# Substitutions in a minibinder against a MarR family regulator

The target is a bacterial MarR family transcriptional regulator.

Target sequence: MKANLDHDTLAADLALAVGTLIRRMRSAASTDTADLSLTQRSVLTRLEKEGPATAAELARAEGVKPQSMGTIVATLEQMGMIERKAHPSDGRQVVIQLTADGLVRRREAKDAKMSWLSAAMARLPLEEQKTLLAASDIIKRLAEQS

Starting binder sequence: SESPMSKKAKSFFKALALFSAILVIESKKLVDKNPGDEKLRKRFEDFKNLAHDFPVDADGAEILKKAIKEVE

Co-folded model of the target and the binder:
Amino acid sequence: MKANLDHDTLAADLALAVGTLIRRMRSAASTDTADLSLTQRSVLTRLEKEGPATAAELARAEGVKPQSMGTIVATLEQMGMIERKAHPSDGRQVVIQLTADGLVRRREAKDAKMSWLSAAMARLPLEEQKTLLAASDIIKRLAEQS
Amino acid sequence: SESPMSKKAKSFFKALALFSAILVIESKKLVDKNPGDEKLRKRFEDFKNLAHDFPVDADGAEILKKAIKEVE
């Protein structure tokens, strides 16, 4: 057989497989945080790594309109993930920060997803584990090409 | 300390996030070159949805966010 791969079909098949895997990993997490959007998760990650920020700073960093960030912040606050505090040097401004519970819930969700994936990979035959790691290396090289 | 399998799983998961970013960017290029092709448009939307599903660390999330922003 000729090694003529249909590159569009390969990418679609891999994307479907990845999507199925990601959905299974999400079901391993025990909280409603599993359904957060990418932007909501990015906001939480930024607050965790960079510390408190105003809604305007978050909107700018995420590339969304201020009204959209206001909705995102309200939803995350309603979930108990973030809280508002007066800005330490300008009382007219409000900063947004992760709650202690929000940090714990994020860590637990991440741990549950990764624990599931680790266990699933460990159950594979060794050759299949090696195949996944080789594929990971190939993907990383693709991402590094300009 | 973290087990060898846990490190392997983290590495694999990060690779999947990088792959998703490539898919979003490349599928957008195809849509731009073929603006009337509904099949390509649906595939691009599917890849964007996949990117939105990723619960990755800051590096992976930032890469995916940049990819989505580049295609809007």
């Amino acid at each position: 057989m000729k090694a003529n791969l249909d590159h569009d079909t390969l990418a679609a098949d891999l994307a479907l497989a990845v999507g199925t895997l990601i959905r299974r990993m999400r079901s391993a997490a025990s909280t409603d945080t599993a359904d957060l959007s990418l932007t909501q998760r990015s906001v939480l990650t930024r607050l965790e790594k960079e510390g408190p920020a105003t809604a305007a700073e978050l909107a700018r960093a995420e590339g969304v309109k201020p009204q959209s960030m206001g909705t995102i912040v309200a939803t995350l606050e309603q979930m108990g993930m973030i809280e508002r505090k007066a800005h330490p040097s300008d009382g007219r401004q409000v900063v947004i920060q992760l709650t202690a519970d929000g940090l714990v819930r994020r860590r637990e969700a991440k741990d549950a997803k990764m624990s599931w994936l680790s266990a699933a990979m460990a159950r594979l035959p060794l050759e299949e584990q090696k195949t996944l790691l080789a594929a990971s290396d190939i993907i990383k090289r693709l991402a590094e090409q300009s | 300390s973290e087990s060898p399998m846990s490190k392997k799983a983290k590495s694999f998961f990060k690779a999947l996030a990088l792959f998703s970013a490539i898919l979003v960017i490349e599928s957008k290029k195809l849509v731009d070159k073929n603006p009337g092709d509904e099949k390509l448009r649906k595939r691009f939307e599917d890849f964007k949805n996949l990117a939105h599903d990723f619960p990755v660390d800051a590096d992976g999330a930032e890469i995916l966010k940049k990819a989505i922003k580049e295609v809007e």

Every structure and effect on binding here is a computed prediction, presumably reasonable but not measured.

## Round 1: p.Ser11Asp/p.Leu18Glu

On binder helix 1, Ser11 hydrogen-bonds to target Lys140, and Leu18 rests against target Lys140 and Ala143. How does making both acidic alter the interaction?

The predicted interaction is greatly diminished, with no reliable bound arrangement. Despite the nearby lysine, stripping water from two carboxylates may cost too much. The starting design remains the template, the best design so far, on which each round builds.

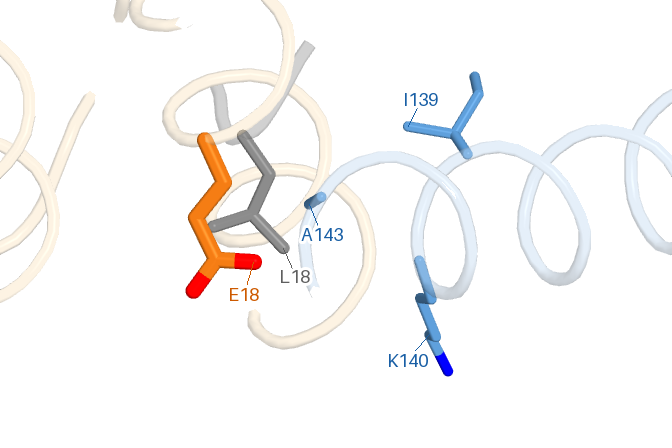
Binder p.Leu18Glu beside target Lys140 and Ala143, with the old side chain gray, the new one orange and target residues blue. Throughout, dashed lines are the polar contacts of just the one model drawn; the text counts only contacts that most of the models share.

## Round 2: p.Ala15Glu/p.Phe19Met

Also on helix 1, binder Ala15 touches target Ser136 and Ile139, while binder Phe19 covers target Leu14, Val18 and Ile139. Do these substitutions improve recognition?

No, predicted recognition worsens sharply, and the binder cannot be placed with confidence. Glutamate probably crowds a snug site with charge, while methionine offers less surface than the ring.

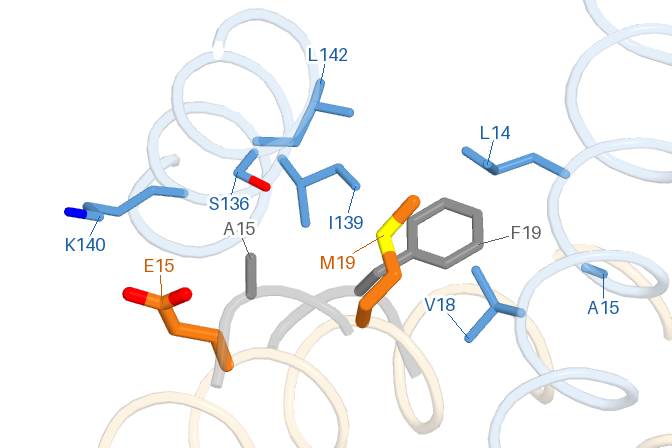
Binder p.Phe19Met/p.Ala15Glu near target Leu14, Val18, Ser136 and Ile139.

## Round 3: p.Ala9Met/p.Phe12Leu/p.Phe19Gly/p.Pro55Gln

Binder Ala9 meets target Leu117 and Ser118, and binder Phe12 nestles among target Leu21, Leu117, Met121 and Leu132. Binder Phe19 covers its nonpolar patch, while loop residue Pro55 touches target Ile22 and Lys113. Could replacing all four boost affinity?

No, predicted binding falls steeply, and no convincing complex forms. Losing both rings plausibly hollows out the hydrophobic interface, and glycine may destabilize helix 1.

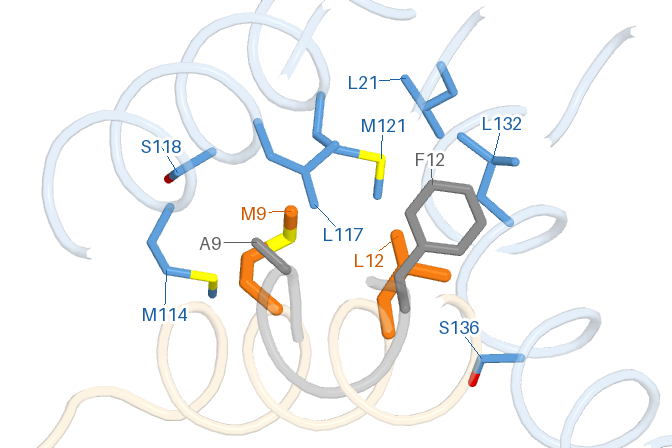
Binder p.Phe12Leu/p.Ala9Met among target Leu21, Leu117, Ser118 and Met121.

## Round 4: p.Met5Glu/p.Phe19Ile

Early in helix 1, binder Met5 lies against target Ser118, Met121 and Ala122. Binder Phe19 spans target Leu14, Val18 and Ile139. Would one anticipate this variant binding less well than the template?

Yes, weaker binding is predicted. Glu5 only grazes target Ser118, and Ile19 keeps target Val18 and Ile139 but loses Leu14. Binder Arg43 also loses its salt bridge to target Asp8. Reduced nonpolar coverage is a likely cause.

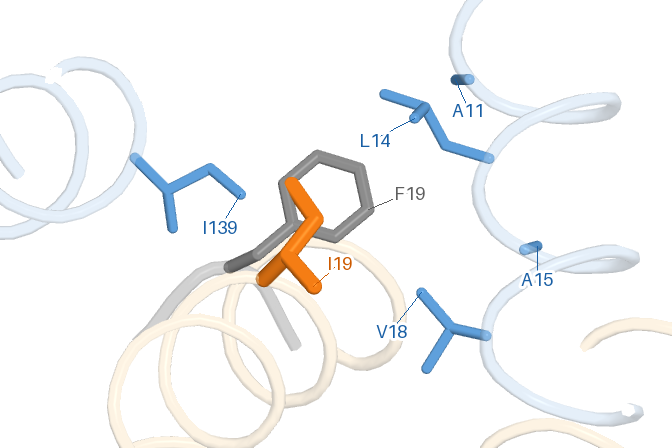
Binder p.Phe19Ile beside target Leu14, Val18 and Ile139.

## Round 5: p.Leu16Arg/p.Leu23Tyr/p.Leu64Lys/p.Ile68Leu

Binder Leu16 and Leu23 touch target Val18 and Ala15, respectively. On binder helix 3, Leu64 and Ile68 just brush target Leu38. What do these substitutions do to recognition?

Predicted recognition suffers badly, leaving no dependable placement. Arg16 may push charge into a hydrophobic contact, although the other changes could also disturb the binder's fold.

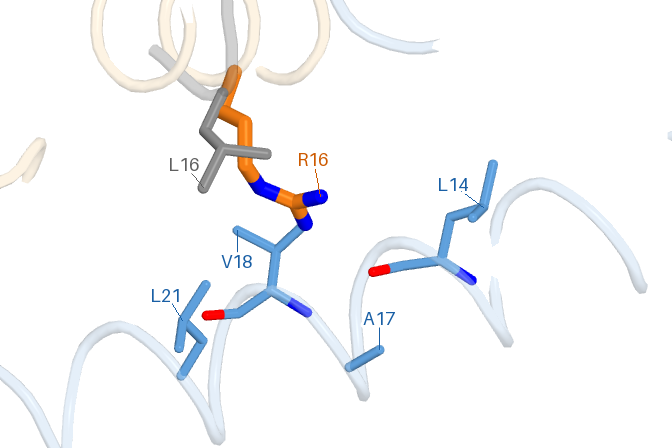
Binder p.Leu16Arg, with the variant overlaid on the earlier design's pose, near target Leu14, Val18 and Leu21.

## Round 6: p.Ala15Arg/p.His52Tyr

Binder Ala15 sits against target Ser136 and Ile139. On helix 2, binder His52 touches target Leu38 and makes a backbone hydrogen bond with target Arg41. How does enlarging both alter the interaction?

The modelled interaction is much weaker, and its geometry becomes uncertain. Arginine, like glutamate earlier, probably overfills the alanine's space, though tyrosine may share the blame.

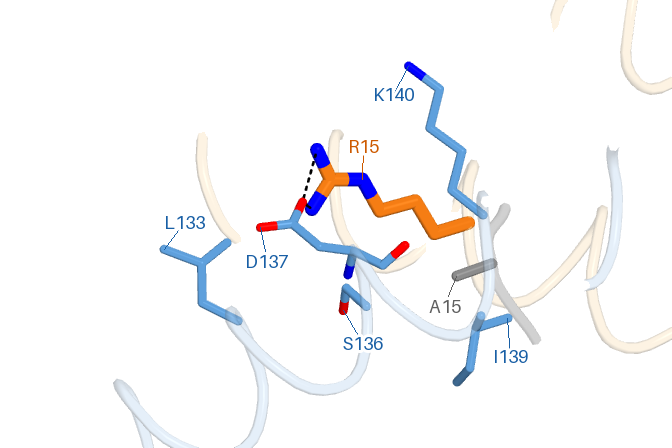
Binder p.Ala15Arg beside target Ser136, Ile139 and Lys140.

## Round 7: p.Lys8Arg/p.Ala15Met/p.Ser20Arg/p.Arg43Tyr

In the binder, Lys8 touches target Leu133, Ala15 faces target Ser136 and Ile139, Ser20 skims target Val18, and Arg43 pairs with target Asp8. Does this set confer improved recognition?

No, recognition is predicted to be far poorer, with no trustworthy complex. Methionine is uncharged, so bulk alone may be troublesome at binder position 15. Removing the salt bridge and placing arginine near a nonpolar surface are competing explanations.

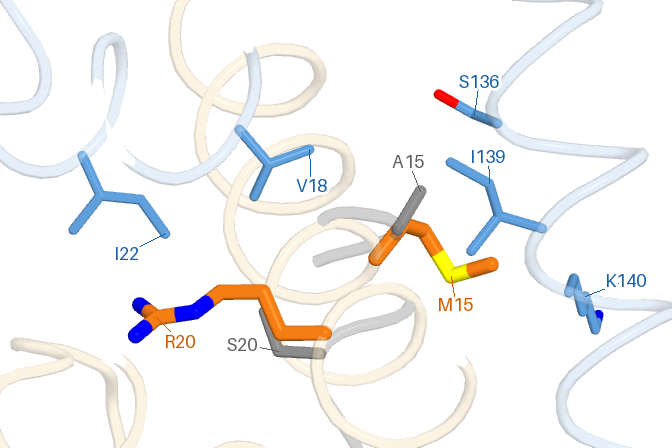
Binder p.Ala15Met/p.Ser20Arg near target Val18, Ile22, Ser136 and Ile139.

## Round 8: p.Ile25Arg/p.Asp53Glu

Binder Ile25, on helix 1, has no consistent target contact, while Asp53, on helix 2, forms a salt bridge with target Arg26. Could these substitutions boost affinity?

Yes, they are predicted to boost binding, and both enter the template. Glu53 now lies against target Arg23 and forms its salt bridge there, while binder Arg25 finds no lasting partner. Glutamate's extra methylene may allow better pairing, but an indirect effect of Arg25 cannot be excluded.

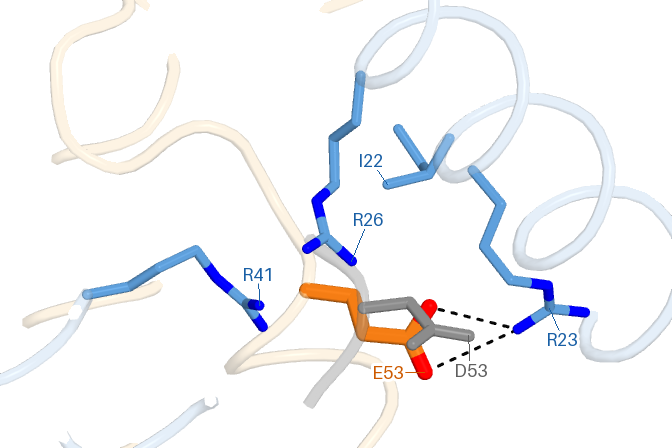
Binder p.Asp53Glu with target Arg23 and Arg26.

## Round 9: p.Phe13Arg/p.Leu50Glu

Binder Phe13, on helix 1, contacts target Ile22 and Met25. Binder Leu50, on helix 2, contacts target Ala15 and Val18. Should one anticipate weaker binding with both charged?

Yes, much weaker binding is expected. Arg13 turns to target Met114, and Glu50 touches target Arg23 and pairs with target Arg26. Binder Glu53 loses its hold on target Arg23. The new salt bridge apparently cannot repay the abandoned hydrophobic contacts.

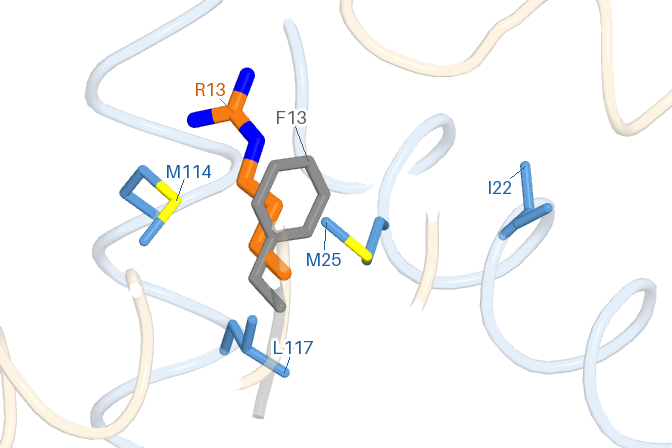
Binder p.Phe13Arg among target Ile22, Met25 and Met114.

## Round 10: p.Ser1Gln/p.Phe13Met/p.Val56Leu/p.Ala58Phe

Binder Phe13 rests on target Ile22 and Met25, and loop residue Val56 on target Thr45. Binder Ser1 and Ala58 have no regular target partners. How does this set affect recognition?

Predicted recognition improves, and all four substitutions join the template. Met13 preserves the ring's contacts, Leu56 reaches target Leu38, Arg41 and Ser42, Phe58 grazes target Lys110, and binder Gln1 stays free. Binder Phe47 and Pro55 also gain contacts. A better seated loop may explain the gain, though no substitution is tested alone.

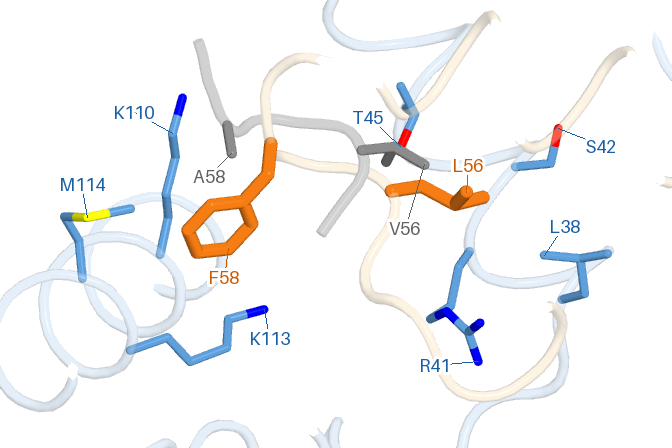
Binder p.Val56Leu/p.Ala58Phe near target Leu38, Arg41, Ser42 and Lys110.

## Round 11: p.Phe12Met/p.Ala15Ile

Binder Phe12 fills the site lined by target Leu21, Leu117, Met121 and Leu132, and binder Ala15 adjoins target Ser136 and Ile139. How do these nonpolar replacements alter the interaction?

The computed interaction is greatly diminished. Met12 misses target Leu21. Ile15 adds contact with target Lys140, but binder Ser11 and Leu18 both lose that lysine. The branched side chain may be displacing its neighbours' partner.

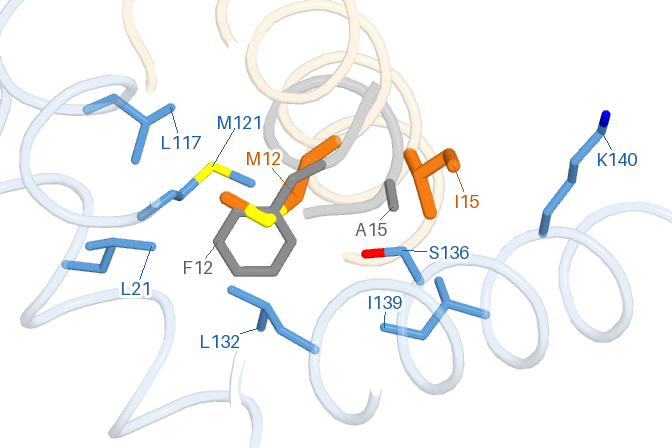
Binder p.Phe12Met/p.Ala15Ile with target Leu21, Met121, Ile139 and Lys140.

## Round 12: p.Ser11Gly/p.Phe12Tyr/p.Leu18Val/p.Phe47Tyr

Binder Ser11 and Leu18 hold target Lys140, and binder Phe12 occupies its hydrophobic pocket. On helix 2, binder Phe47 covers target Ala11, Ala12 and Ala15. Do these replacements improve recognition?

No, modelled recognition worsens greatly. Neither Gly11 nor Val18 engages target Lys140. Tyr12 trades target Leu21 and Leu117 for Leu133 and Ser136, and binder Tyr47 retains only target Ala15. The pocket probably tolerates a hydroxyl poorly, compounding the lost lysine contacts.

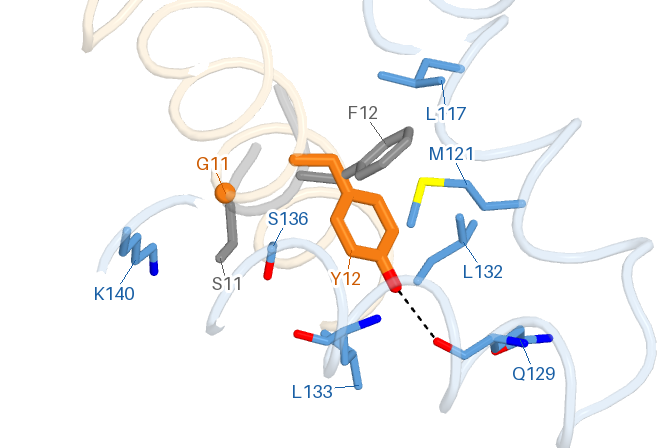
Binder p.Phe12Tyr/p.Ser11Gly near target Met121, Leu132, Ser136 and Lys140.

## Round 13: p.Leu16Ala/p.Arg43Trp

Binder Leu16 touches target Val18. Binder Arg43 touches target Ala12 and grips target Asp8 through a salt bridge and a hydrogen bond to its backbone. Would one expect this variant to trail the template?

Yes, weaker binding is expected. Ala16 scarcely reaches target Val18, and Trp43 lies against target Asp8 without either polar bond. Binder Phe12 and Phe19 also shed contacts, suggesting that helix 1 sits more loosely.

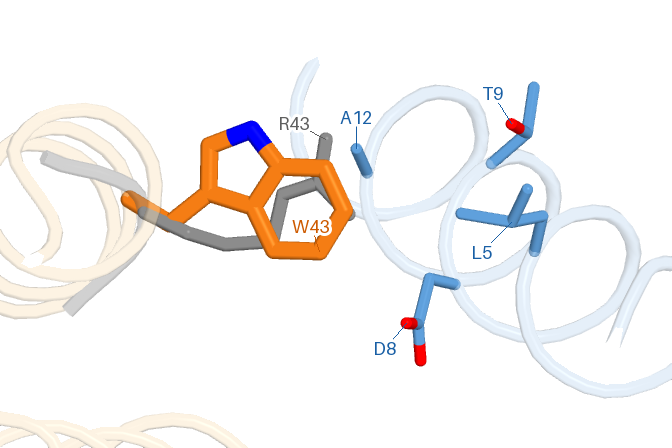
Binder p.Arg43Trp beside target Asp8 and Ala12.

## Round 14: p.Ile22Val/p.Glu53Pro

Binder Ile22 meets target Leu142 and Ala143. Binder Glu53 pairs with target Arg23 and has a backbone hydrogen bond with target Arg26. Could valine and proline raise affinity?

No, predicted binding drops sharply, and the binder shifts position. Val22 loses target Leu142, while Pro53 merely rests against target Arg26. Proline removes the salt bridge and, lacking an amide hydrogen, may distort the end of helix 2.

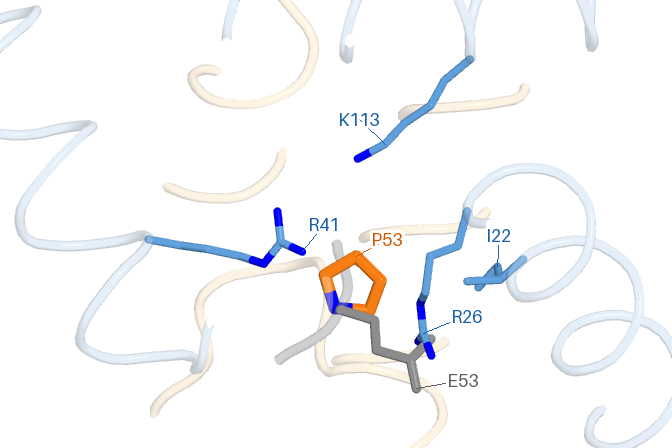
Binder p.Glu53Pro, with the old binder overlaid on the new pose, near target Ile22, Arg26 and Arg41.

## Round 15: p.Phe47Tyr/p.Phe54Met

Binder Phe47 covers target Ala11, Ala12 and Ala15. In the loop, binder Phe54 touches target Val18 and Ile22 and makes a backbone hydrogen bond with target Arg41. What happens to recognition when both change?

Recognition is predicted to improve, and the template takes both substitutions. Tyr47 hydrogen-bonds to the backbone of target Ala12 while still touching target Ala15. Met54 keeps target Ile22 and the bond to Arg41. The hydroxyl may help because it finds a partner, although Tyr47 did not rescue round 12, and methionine's flexibility could also contribute.

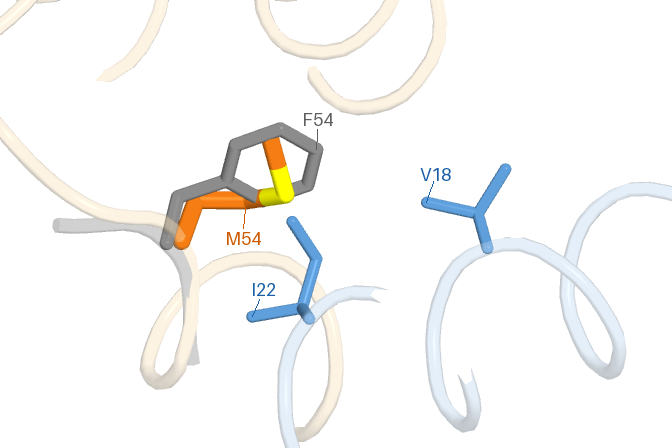
Binder p.Phe54Met beside target Val18 and Ile22.

## Round 16: p.Phe12Tyr/p.Asp57Ser

Binder Phe12 contacts target Leu21, Leu117, Met121 and Leu132. In the loop, binder Asp57 has a backbone hydrogen bond with target Lys110 and a salt bridge with target Lys113. How does this pair alter the interaction?

The predicted interaction is far weaker. Tyr12 touches only target Leu132 and Ser136, and binder Ser57 disengages. Tyrosine again drifts toward the target serine, suggesting that its hydroxyl resists burial, though the lost loop bonds may matter as much.

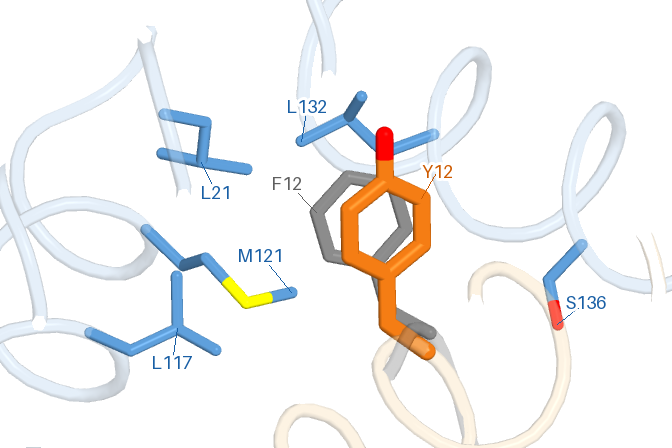
Binder p.Phe12Tyr among target Leu21, Leu117, Leu132 and Ser136.

## Round 17: p.Phe12Asn/p.Leu16Tyr/p.His52Glu/p.Lys69Val

In the binder, Phe12 fills its pocket, Leu16 touches target Val18, His52 engages target Leu38 and Arg41, and helix 3 residue Lys69 brushes target Glu62. Does this combination confer better recognition?

No, computed recognition deteriorates severely, with no credible bound arrangement. Small, polar asparagine probably leaves the pocket unfilled, though there are no dependable contacts to separate the four effects.

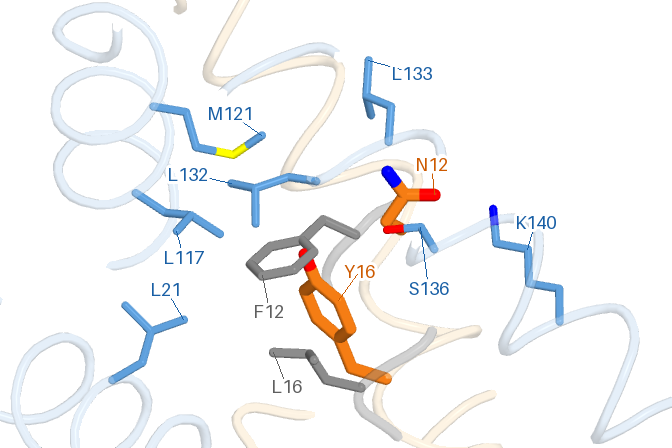
Binder p.Phe12Asn/p.Leu16Tyr, with the variant overlaid on the earlier design's pose, near target Leu21, Leu117, Met121 and Leu132.

## Round 18: p.Met5Lys/p.Ser11Asn/p.Glu38Lys/p.Phe58Val

Binder Met5 covers target Ser118, Met121 and Ala122, and binder Ser11 bonds to target Lys140. Binder Phe58 now rests on target Met114, while binder Glu38 lies outside the interface. Could these substitutions strengthen binding?

No, they are predicted to reduce it. Asn11 preserves the hydrogen bond and Lys38 remains uninvolved, but Lys5 keeps only target Ala122, and Val58 loses contact. Binder Asp57 also loses its salt bridge. Thinner hydrophobic coverage is a plausible reason.

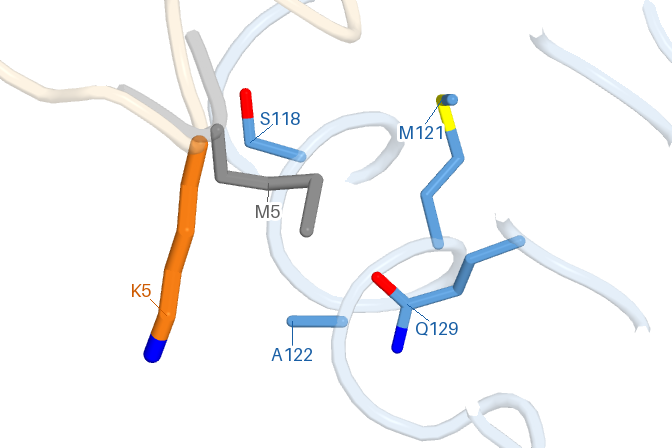
Binder p.Met5Lys near target Ser118, Met121 and Ala122.

## Round 19: p.Pro55Ile/p.Phe58Leu

In the binder's loop, Pro55 sits against target Ile22 and Met25, and Phe58 against target Met114. Would one anticipate poorer binding than the template's?

Yes, far poorer binding is predicted. Neither new side chain holds the target, and binder His52 loses target Leu38 and Arg41. Since both replacements are hydrophobic, the loop may depend on proline's rigidity, the aromatic ring's reach, or both.

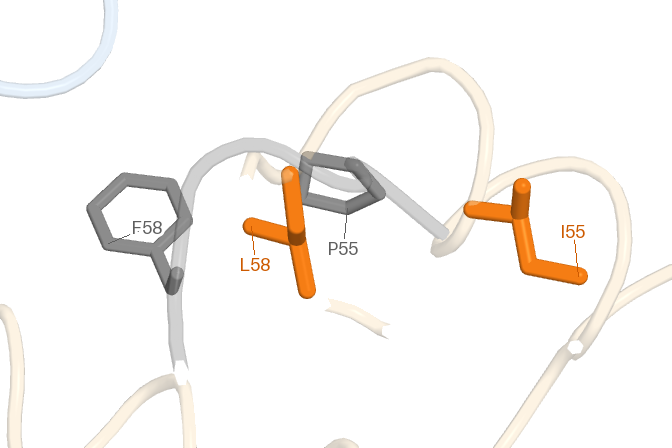
Binder p.Pro55Ile/p.Phe58Leu, with the old binder overlaid on the new pose and no target residue near enough to draw.

## The resulting design

The best design is the template from round 15, predicted to bind far better than the start. It carries p.Ser1Gln/p.Phe13Met/p.Ile25Arg/p.Phe47Tyr/p.Asp53Glu/p.Phe54Met/p.Val56Leu/p.Ala58Phe.

Its sequence: QESPMSKKAKSFMKALALFSAILVRESKKLVDKNPGDEKLRKRFEDYKNLAHEMPLDFDGAEILKKAIKEVE

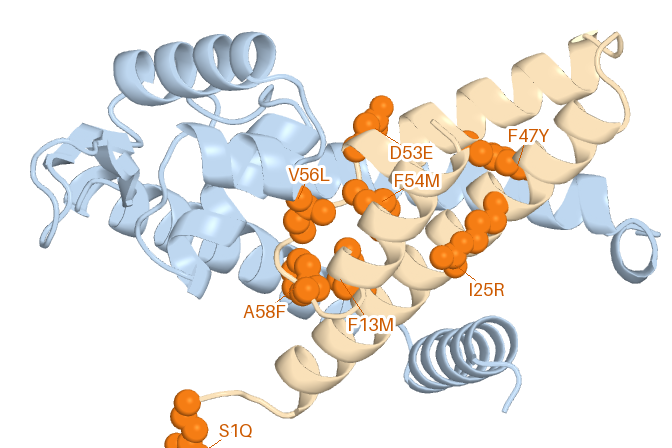
The whole final complex, with the target pale blue, the binder pale orange and side chains that differ from the start as orange spheres.

## What this target wants from a binder

The predictions favor a hydrophobic face on binder helix 1. Phe12 fills the pocket of target Leu21, Leu117, Met121 and Leu132, and binder Phe19 spans target Leu14, Val18 and Ile139. Binder Met5, Met13, Leu16, Leu18 and Ile22 surround them, with a small alanine at position 15 and a hydrogen-bonding residue at 11 for target Lys140.

On binder helix 2 and the following loop, they favor polar groups with definite partners: Tyr47 for the backbone of target Ala12, Glu53 for target Arg23, and Asp57 for target Lys113. Binder Leu50, Met54, Pro55, Leu56 and Phe58 supply nonpolar contact, while positions 52 and 54 make backbone hydrogen bonds with target Arg41.

Because every round combines substitutions, individual preferences remain inferences. Taken together, the predictions argue against charge on the binder's hydrophobic face, bulk at position 15, smaller or more polar replacements for Phe12 and Phe19, introducing proline at 53, and removing it from 55.